User: The target is a DUF2087 domain-containing protein from Mycoplasmatota.

Target sequence: MKFDISDDDFNAFLETYVLSRTPLKFKEVPAKEKRKYMMLCMIIHHIDPTKIYHEFELNDILKPMVDDYVMIRRYLVDYGFLNREIDGSKYWVDCDLTEYSKFNKA

Starting nanobody, numbered sequentially along the chain: QVQLQESGGGLVQPGGSLRLSCTASESISSFAVIGWYRQISGKERELVARILLYLDKTDYSDSVKGRFTITRDNTKNTVYLQMNSLKRGDTAVYYCNAFRIRRGERQNIWGQGTQVTVSS

Modelled complex:
Amino acid sequence: MKFDISDDDFNAFLETYVLSRTPLKFKEVPAKEKRKYMMLCMIIHHIDPTKIYHEFELNDILKPMVDDYVMIRRYLVDYGFLNREIDGSKYWVDCDLTEYSKFNKA
Amino acid sequence: QVQLQESGGGLVQPGGSLRLSCTASESISSFAVIGWYRQISGKERELVARILLYLDKTDYSDSVKGRFTITRDNTKNTVYLQMNSLKRGDTAVYYCNAFRIRRGERQNIWGQGTQVTVSS
């Protein structure tokens, strides 16, 4: 895990940035990196780890969650949650989801 | 080494029911996805039903929706497939599959398969 995230940190993030958990939807992409990271930790659980995606398929998953879904897709790669082909044609989950399980609990 | 053991296959008449079980040698909570595939003779292995364990979300193929139900019992490290209203077209070898990513490695674990035959 990139940051030390307390339960208080996560609860404050939920109150400020999460509009709904079912379906998952965020108010906006946070400016501060720790909050942005918590957003990514929640989002990764909603991406099927068994699939390989074309970019437009991944965009369709992310669009309902947040307005700036292109930025979030890039952060998911940059922070190591997803990997992709060099030409950007294919994306896949590249992290151990059990390490982020606390971000999926109610 | 994780192992998956299927049971519950057999011969059943059309309209009948079977329950398949898949027991893992370790906690199923260590996996991201667990479920059932089948291979109908002469065809490629296809998804039947699965659970995305961290979302508790189930997916079914269109051919089995409303007839099959996947469930789990974490205390027994077991996943079940309840198969109702069976048809001759459901005849296949049914495989349990568990998926996870560990230390950068994509791990697919398969059971040995259990035969389901729907015939009069």

Expert: Every structure and binding outcome here is a computational prediction, not a measurement.

User: Consider L55M. Does it raise, lower, or preserve binding?

Expert: It is predicted to preserve it. The binder's Leu55, in CDR2, rests against the target's His45 and His46, and methionine, also hydrophobic, does the same. The starting sequence remains the parent, the best design so far.

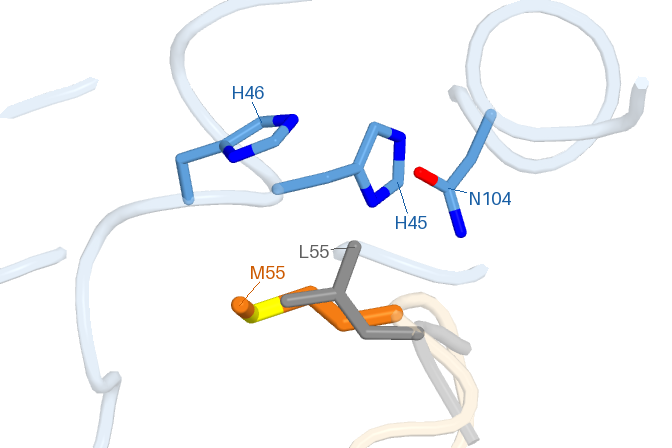
L55M beside the target's His45, His46 and Asn104, with the old side chain gray, the new one orange and target residues blue. Throughout, dashed lines are the polar contacts of just the one model drawn; the text follows the consensus of the predictions, so the two can differ.

User: Is binding worse or better with Y54W+F99R?

Expert: Far worse, by prediction. The binder's Tyr54 lies against the target's His45 and Leu97, and its Phe99, in CDR3, covers Pro49 and Thr50. In the new design the pose shifts: Trp54 trades His45 for Asp48 and Pro49, Arg99 finds no stable partner, and the binder's Arg50 loses its salt bridge to Asp48. Either the larger ring or the new charge could be responsible.

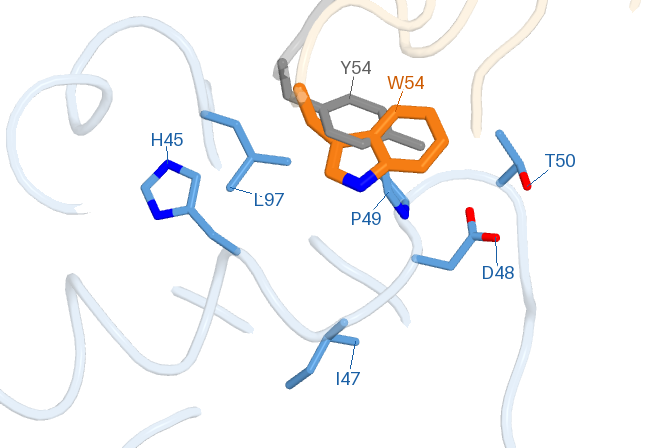
Y54W near the target's His45, Asp48, Pro49 and Leu97, with the old binder laid onto the new pose.

User: If we swap in L55I, does the binder hold on any differently?

Expert: Yes, it is predicted to hold on better, and this design becomes the parent. Ile55 keeps the target's His45 and touches Asn104 instead of His46. The binder's Tyr54 gains Pro49 but loses a backbone hydrogen bond to Asn104, and its Arg102 loses a salt bridge to Asp96. Isoleucine branches close to the backbone, which may seat CDR2 more favorably.

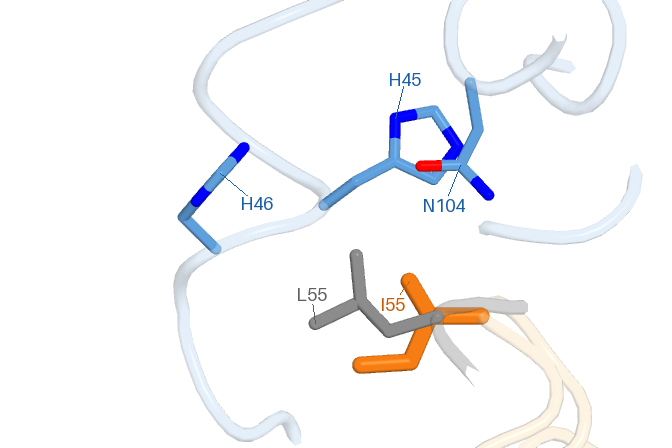
L55I with the target's His45, His46 and Asn104.

User: Can you tell me whether L53F improves or worsens binding?

Expert: It improves predicted binding, so Phe53 joins Ile55 in the parent. Neither leucine nor phenylalanine at this CDR2 position makes lasting contact with the target, so contacts don't explain the gain. The ring might support the loop from within.

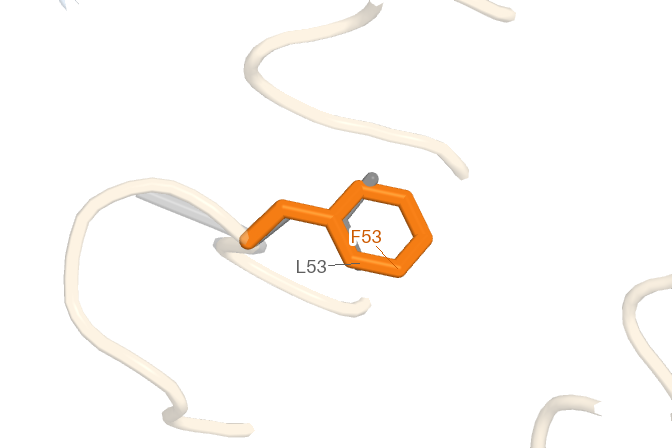
L53F, with no target residue close enough to draw.

User: Assuming A32D were built, would it beat the parent?

Expert: Probably not; they are predicted to be about even, and the parent stays. In CDR1, Ala32 grazes the target's Pro49, while aspartate grazes Leu97. The binder's Arg102 regains its salt bridge to Asp96 as Ile101 loses Asp94. This peripheral position seems to tolerate a charge.

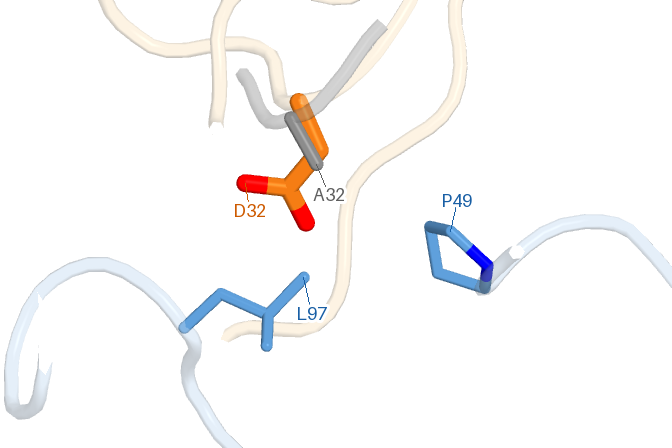
A32D near the target's Pro49 and Leu97.

User: Briefly: I101M and binding?

Expert: It impairs predicted binding. The binder's Ile101, in CDR3, sits against the target's Val93, Asp94 and Cys95. Methionine reaches Asp96 but gives up Val93, so a long, flexible chain may fit less well than a compact, branched one.

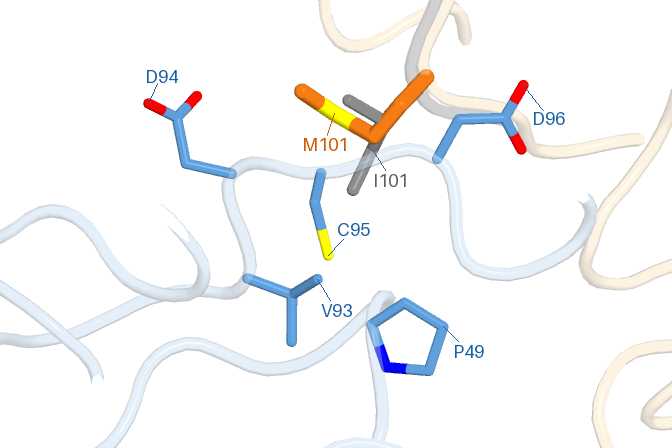
I101M beside the target's Val93, Asp94, Cys95 and Asp96.

User: Consider Y54R. Does binding rise, fall, or stay level?

Expert: It falls sharply in the prediction. The binder's Tyr54 spans the target's His45, Pro49 and Leu97. Arginine keeps His45 and Leu97 and makes a backbone hydrogen bond to Asn104, but loses Pro49. A flexible, charged chain is probably a poor substitute for a broad ring on this largely nonpolar patch.

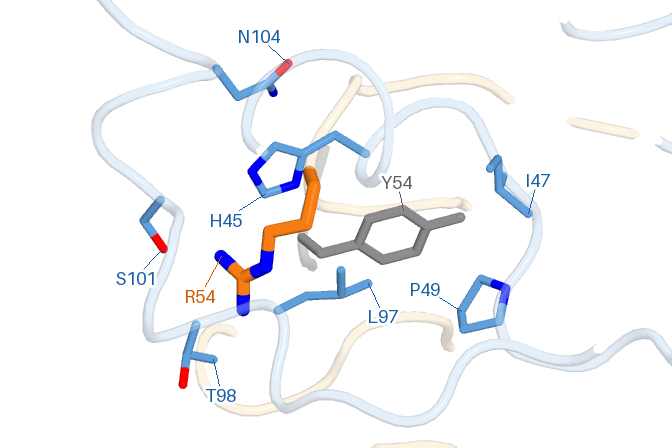
Y54R among the target's His45, Pro49, Leu97 and Asn104.

User: Is binding worse or better with V33R?

Expert: The prediction is far worse. The binder's Val33, in CDR1, nestles against the target's Thr50. With arginine, no reliable pose emerges, so its contacts can't be read. There may be too little room for a long, charged side chain.

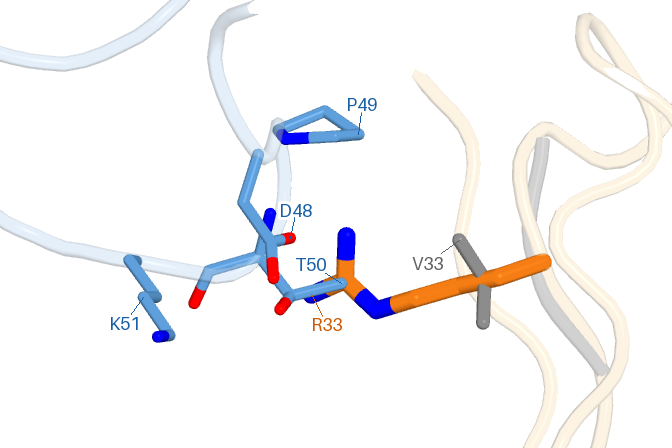
V33R laid onto the parent's pose, near the target's Asp48, Pro49, Thr50 and Lys51.

User: With Y54H+F99Y swapped in, does the hold on the target change?

Expert: Yes, it is predicted to weaken greatly. The binder's His54 keeps the target's His45 and Leu97 but loses Pro49, as arginine does. Tyr99 retains phenylalanine's contacts with Pro49 and Thr50 and adds a hydrogen bond to the Pro49 backbone, while the binder's Arg106 loses its own bond there. The smaller, more polar ring at 54 is a plausible cause, but the two edits can't be separated.

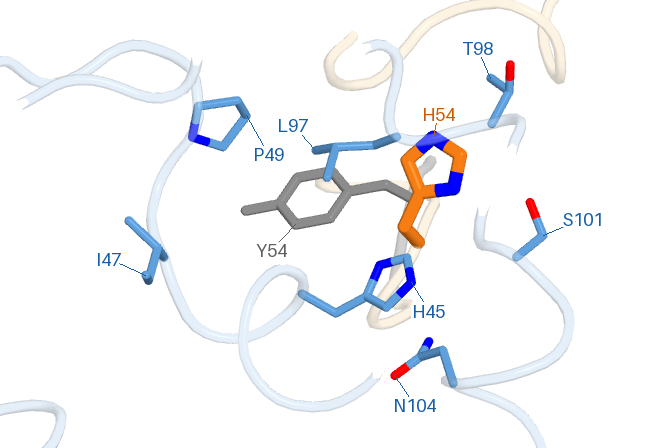
Y54H among the target's His45, Pro49, Leu97 and Asn104.

User: Can you tell me whether S30Y+Y54N helps or hurts binding?

Expert: It hurts predicted binding badly. The binder's position 30, in CDR1, only brushes the target's Thr98 as either residue. Asn54 hydrogen-bonds to His45 and Asn104 but gives up Pro49 and Leu97. Polar bonds may not repay the lost nonpolar packing, although Tyr30 could share the blame.

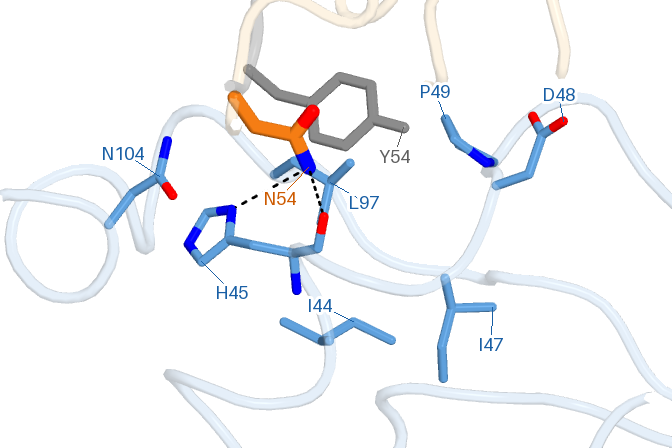
Y54N near the target's His45, Pro49, Leu97 and Asn104.

User: If S30T were built, would it outdo the parent?

Expert: Probably not; the prediction puts them about level, so Ser30 stays. Both small hydroxyl side chains merely skim the target's Thr98, and the extra methyl appears to add little.

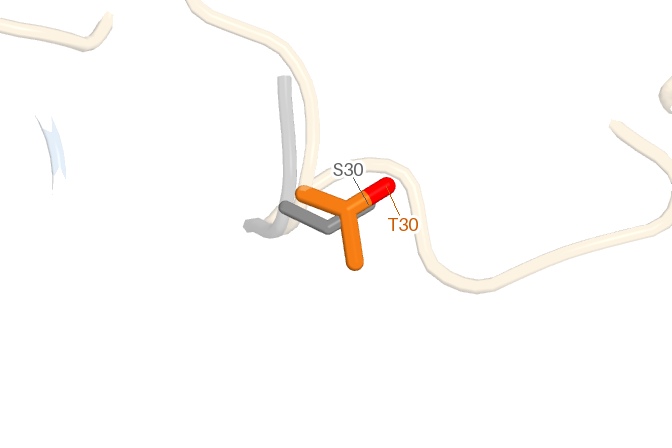
S30T, with no target residue near enough to be shown.

User: Briefly: I55L and binding?

Expert: It lowers predicted binding. Both residues touch the target's His45, so the contacts don't show why. Still, this reversal agrees with L55I: isoleucine is preferred with or without the binder's Phe53.

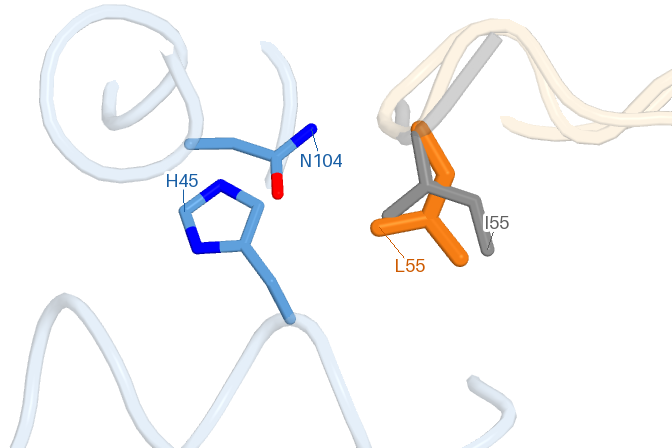
I55L beside the target's His45 and Asn104.

User: Consider A32D+Q107L. Does it raise, lower, or preserve binding?

Expert: It raises predicted binding, and both edits enter the parent. The binder's Asp32 again grazes the target's Leu97 instead of Pro49, and position 107, in CDR3, has no steady contact before or after. The binder's Ile101 loses Asp94 and its Arg106 loses Trp92, so contacts don't account for the gain. Since A32D alone is neutral on the same parent, Leu107 seems to matter, by itself or together with Asp32, perhaps by shaping CDR3.

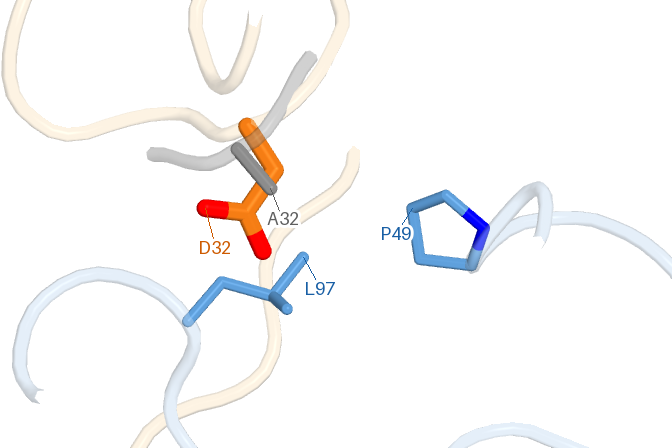
A32D with the target's Pro49 and Leu97.

User: Is binding worse or better with I101N+R102F?

Expert: Much worse, in the model. The binder's Ile101 packs against the target's Val93, whereas asparagine hydrogen-bonds to that residue's backbone and to Asp94. Arg102 lightly touches Asp96 and Thr98, while phenylalanine finds no steady partner. The binder's Arg50 also loses its hydrogen bond to Thr50. Losing either the hydrophobic contact or the positive charge near an aspartate could be costly.

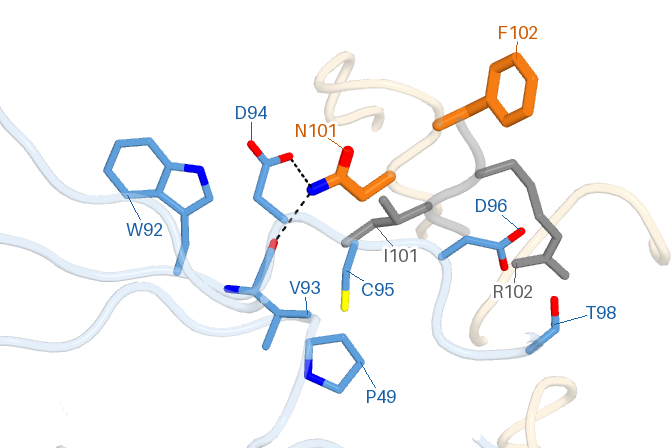
I101N+R102F near the target's Val93, Asp94, Asp96 and Thr98.

User: If we swap in I55P, does the binder hold on any differently?

Expert: Yes, its predicted hold is far weaker. Proline still touches the target's His45, but the binder's neighboring Tyr54 leaves Pro49 for Thr98 and Ser101. Proline constrains the backbone and lacks an amide hydrogen, so it may reshape CDR2 and displace the tyrosine.

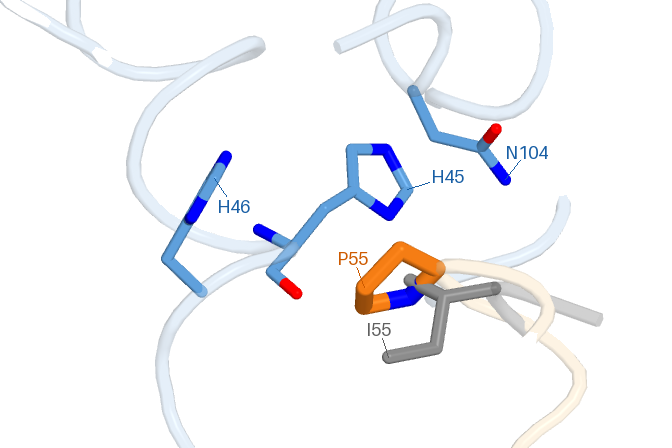
I55P next to the target's His45, His46 and Asn104.

User: Can you tell me whether I101L improves or worsens binding?

Expert: It worsens predicted binding. Leucine keeps the target's Val93 and adds Cys95, so lost contact isn't the explanation. Like methionine, it lacks isoleucine's branch next to the backbone, suggesting that shape matters here beyond hydrophobicity.

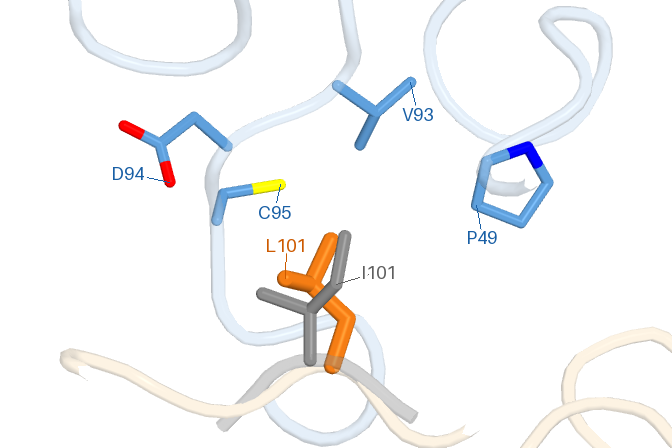
I101L beside the target's Val93, Asp94 and Cys95.

User: Which design is best overall?

Expert: The one carrying A32D+L53F+L55I+Q107L, which has a confidently modelled interface and is predicted to bind far better than the start.

Its sequence: QVQLQESGGGLVQPGGSLRLSCTASESISSFDVIGWYRQISGKERELVARILFYIDKTDYSDSVKGRFTITRDNTKNTVYLQMNSLKRGDTAVYYCNAFRIRRGERLNIWGQGTQVTVSS

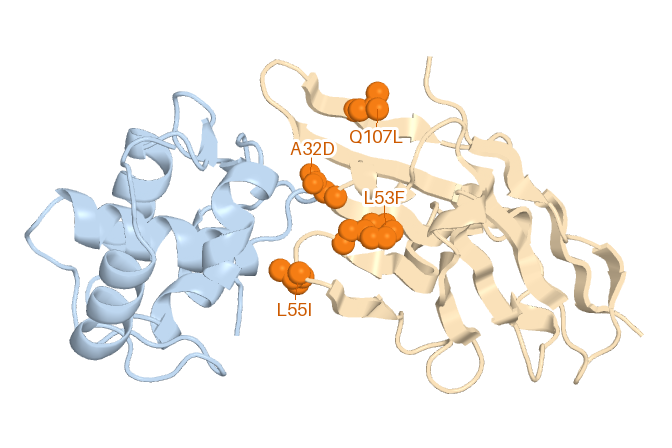
The final complex, with the target pale blue, the binder pale orange and side chains that differ from the start as orange spheres.

User: What does this target want from a binder?

Expert: The predictions favor snug packing around the target's Pro49 and Thr50, extending to His45, Leu97 and Val93. On the binder, that means aromatic Tyr54 across His45, Pro49 and Leu97, with small Val33 against Thr50. Phe99 covers Pro49 and Thr50, though it is never edited alone. Isoleucine is the preferred shape at both 55, against His45, and 101, against Val93.

The binder's arginines supply polar contacts, none tested in isolation. Arg50 pairs with the target's Asp48 and hydrogen-bonds to Thr50, Arg103 pairs with Glu99, and Arg106 bonds to the Val93 backbone. Away from direct contact, the predictions favor Phe53, and Leu107 alongside Asp32.

They disfavor arginine at binder positions 33 and 54, proline at 55, and leucine or methionine at 101. Every design that replaces Tyr54 fares far worse, and designs that trade nonpolar packing for hydrogen bonds are predicted to lose more than they gain.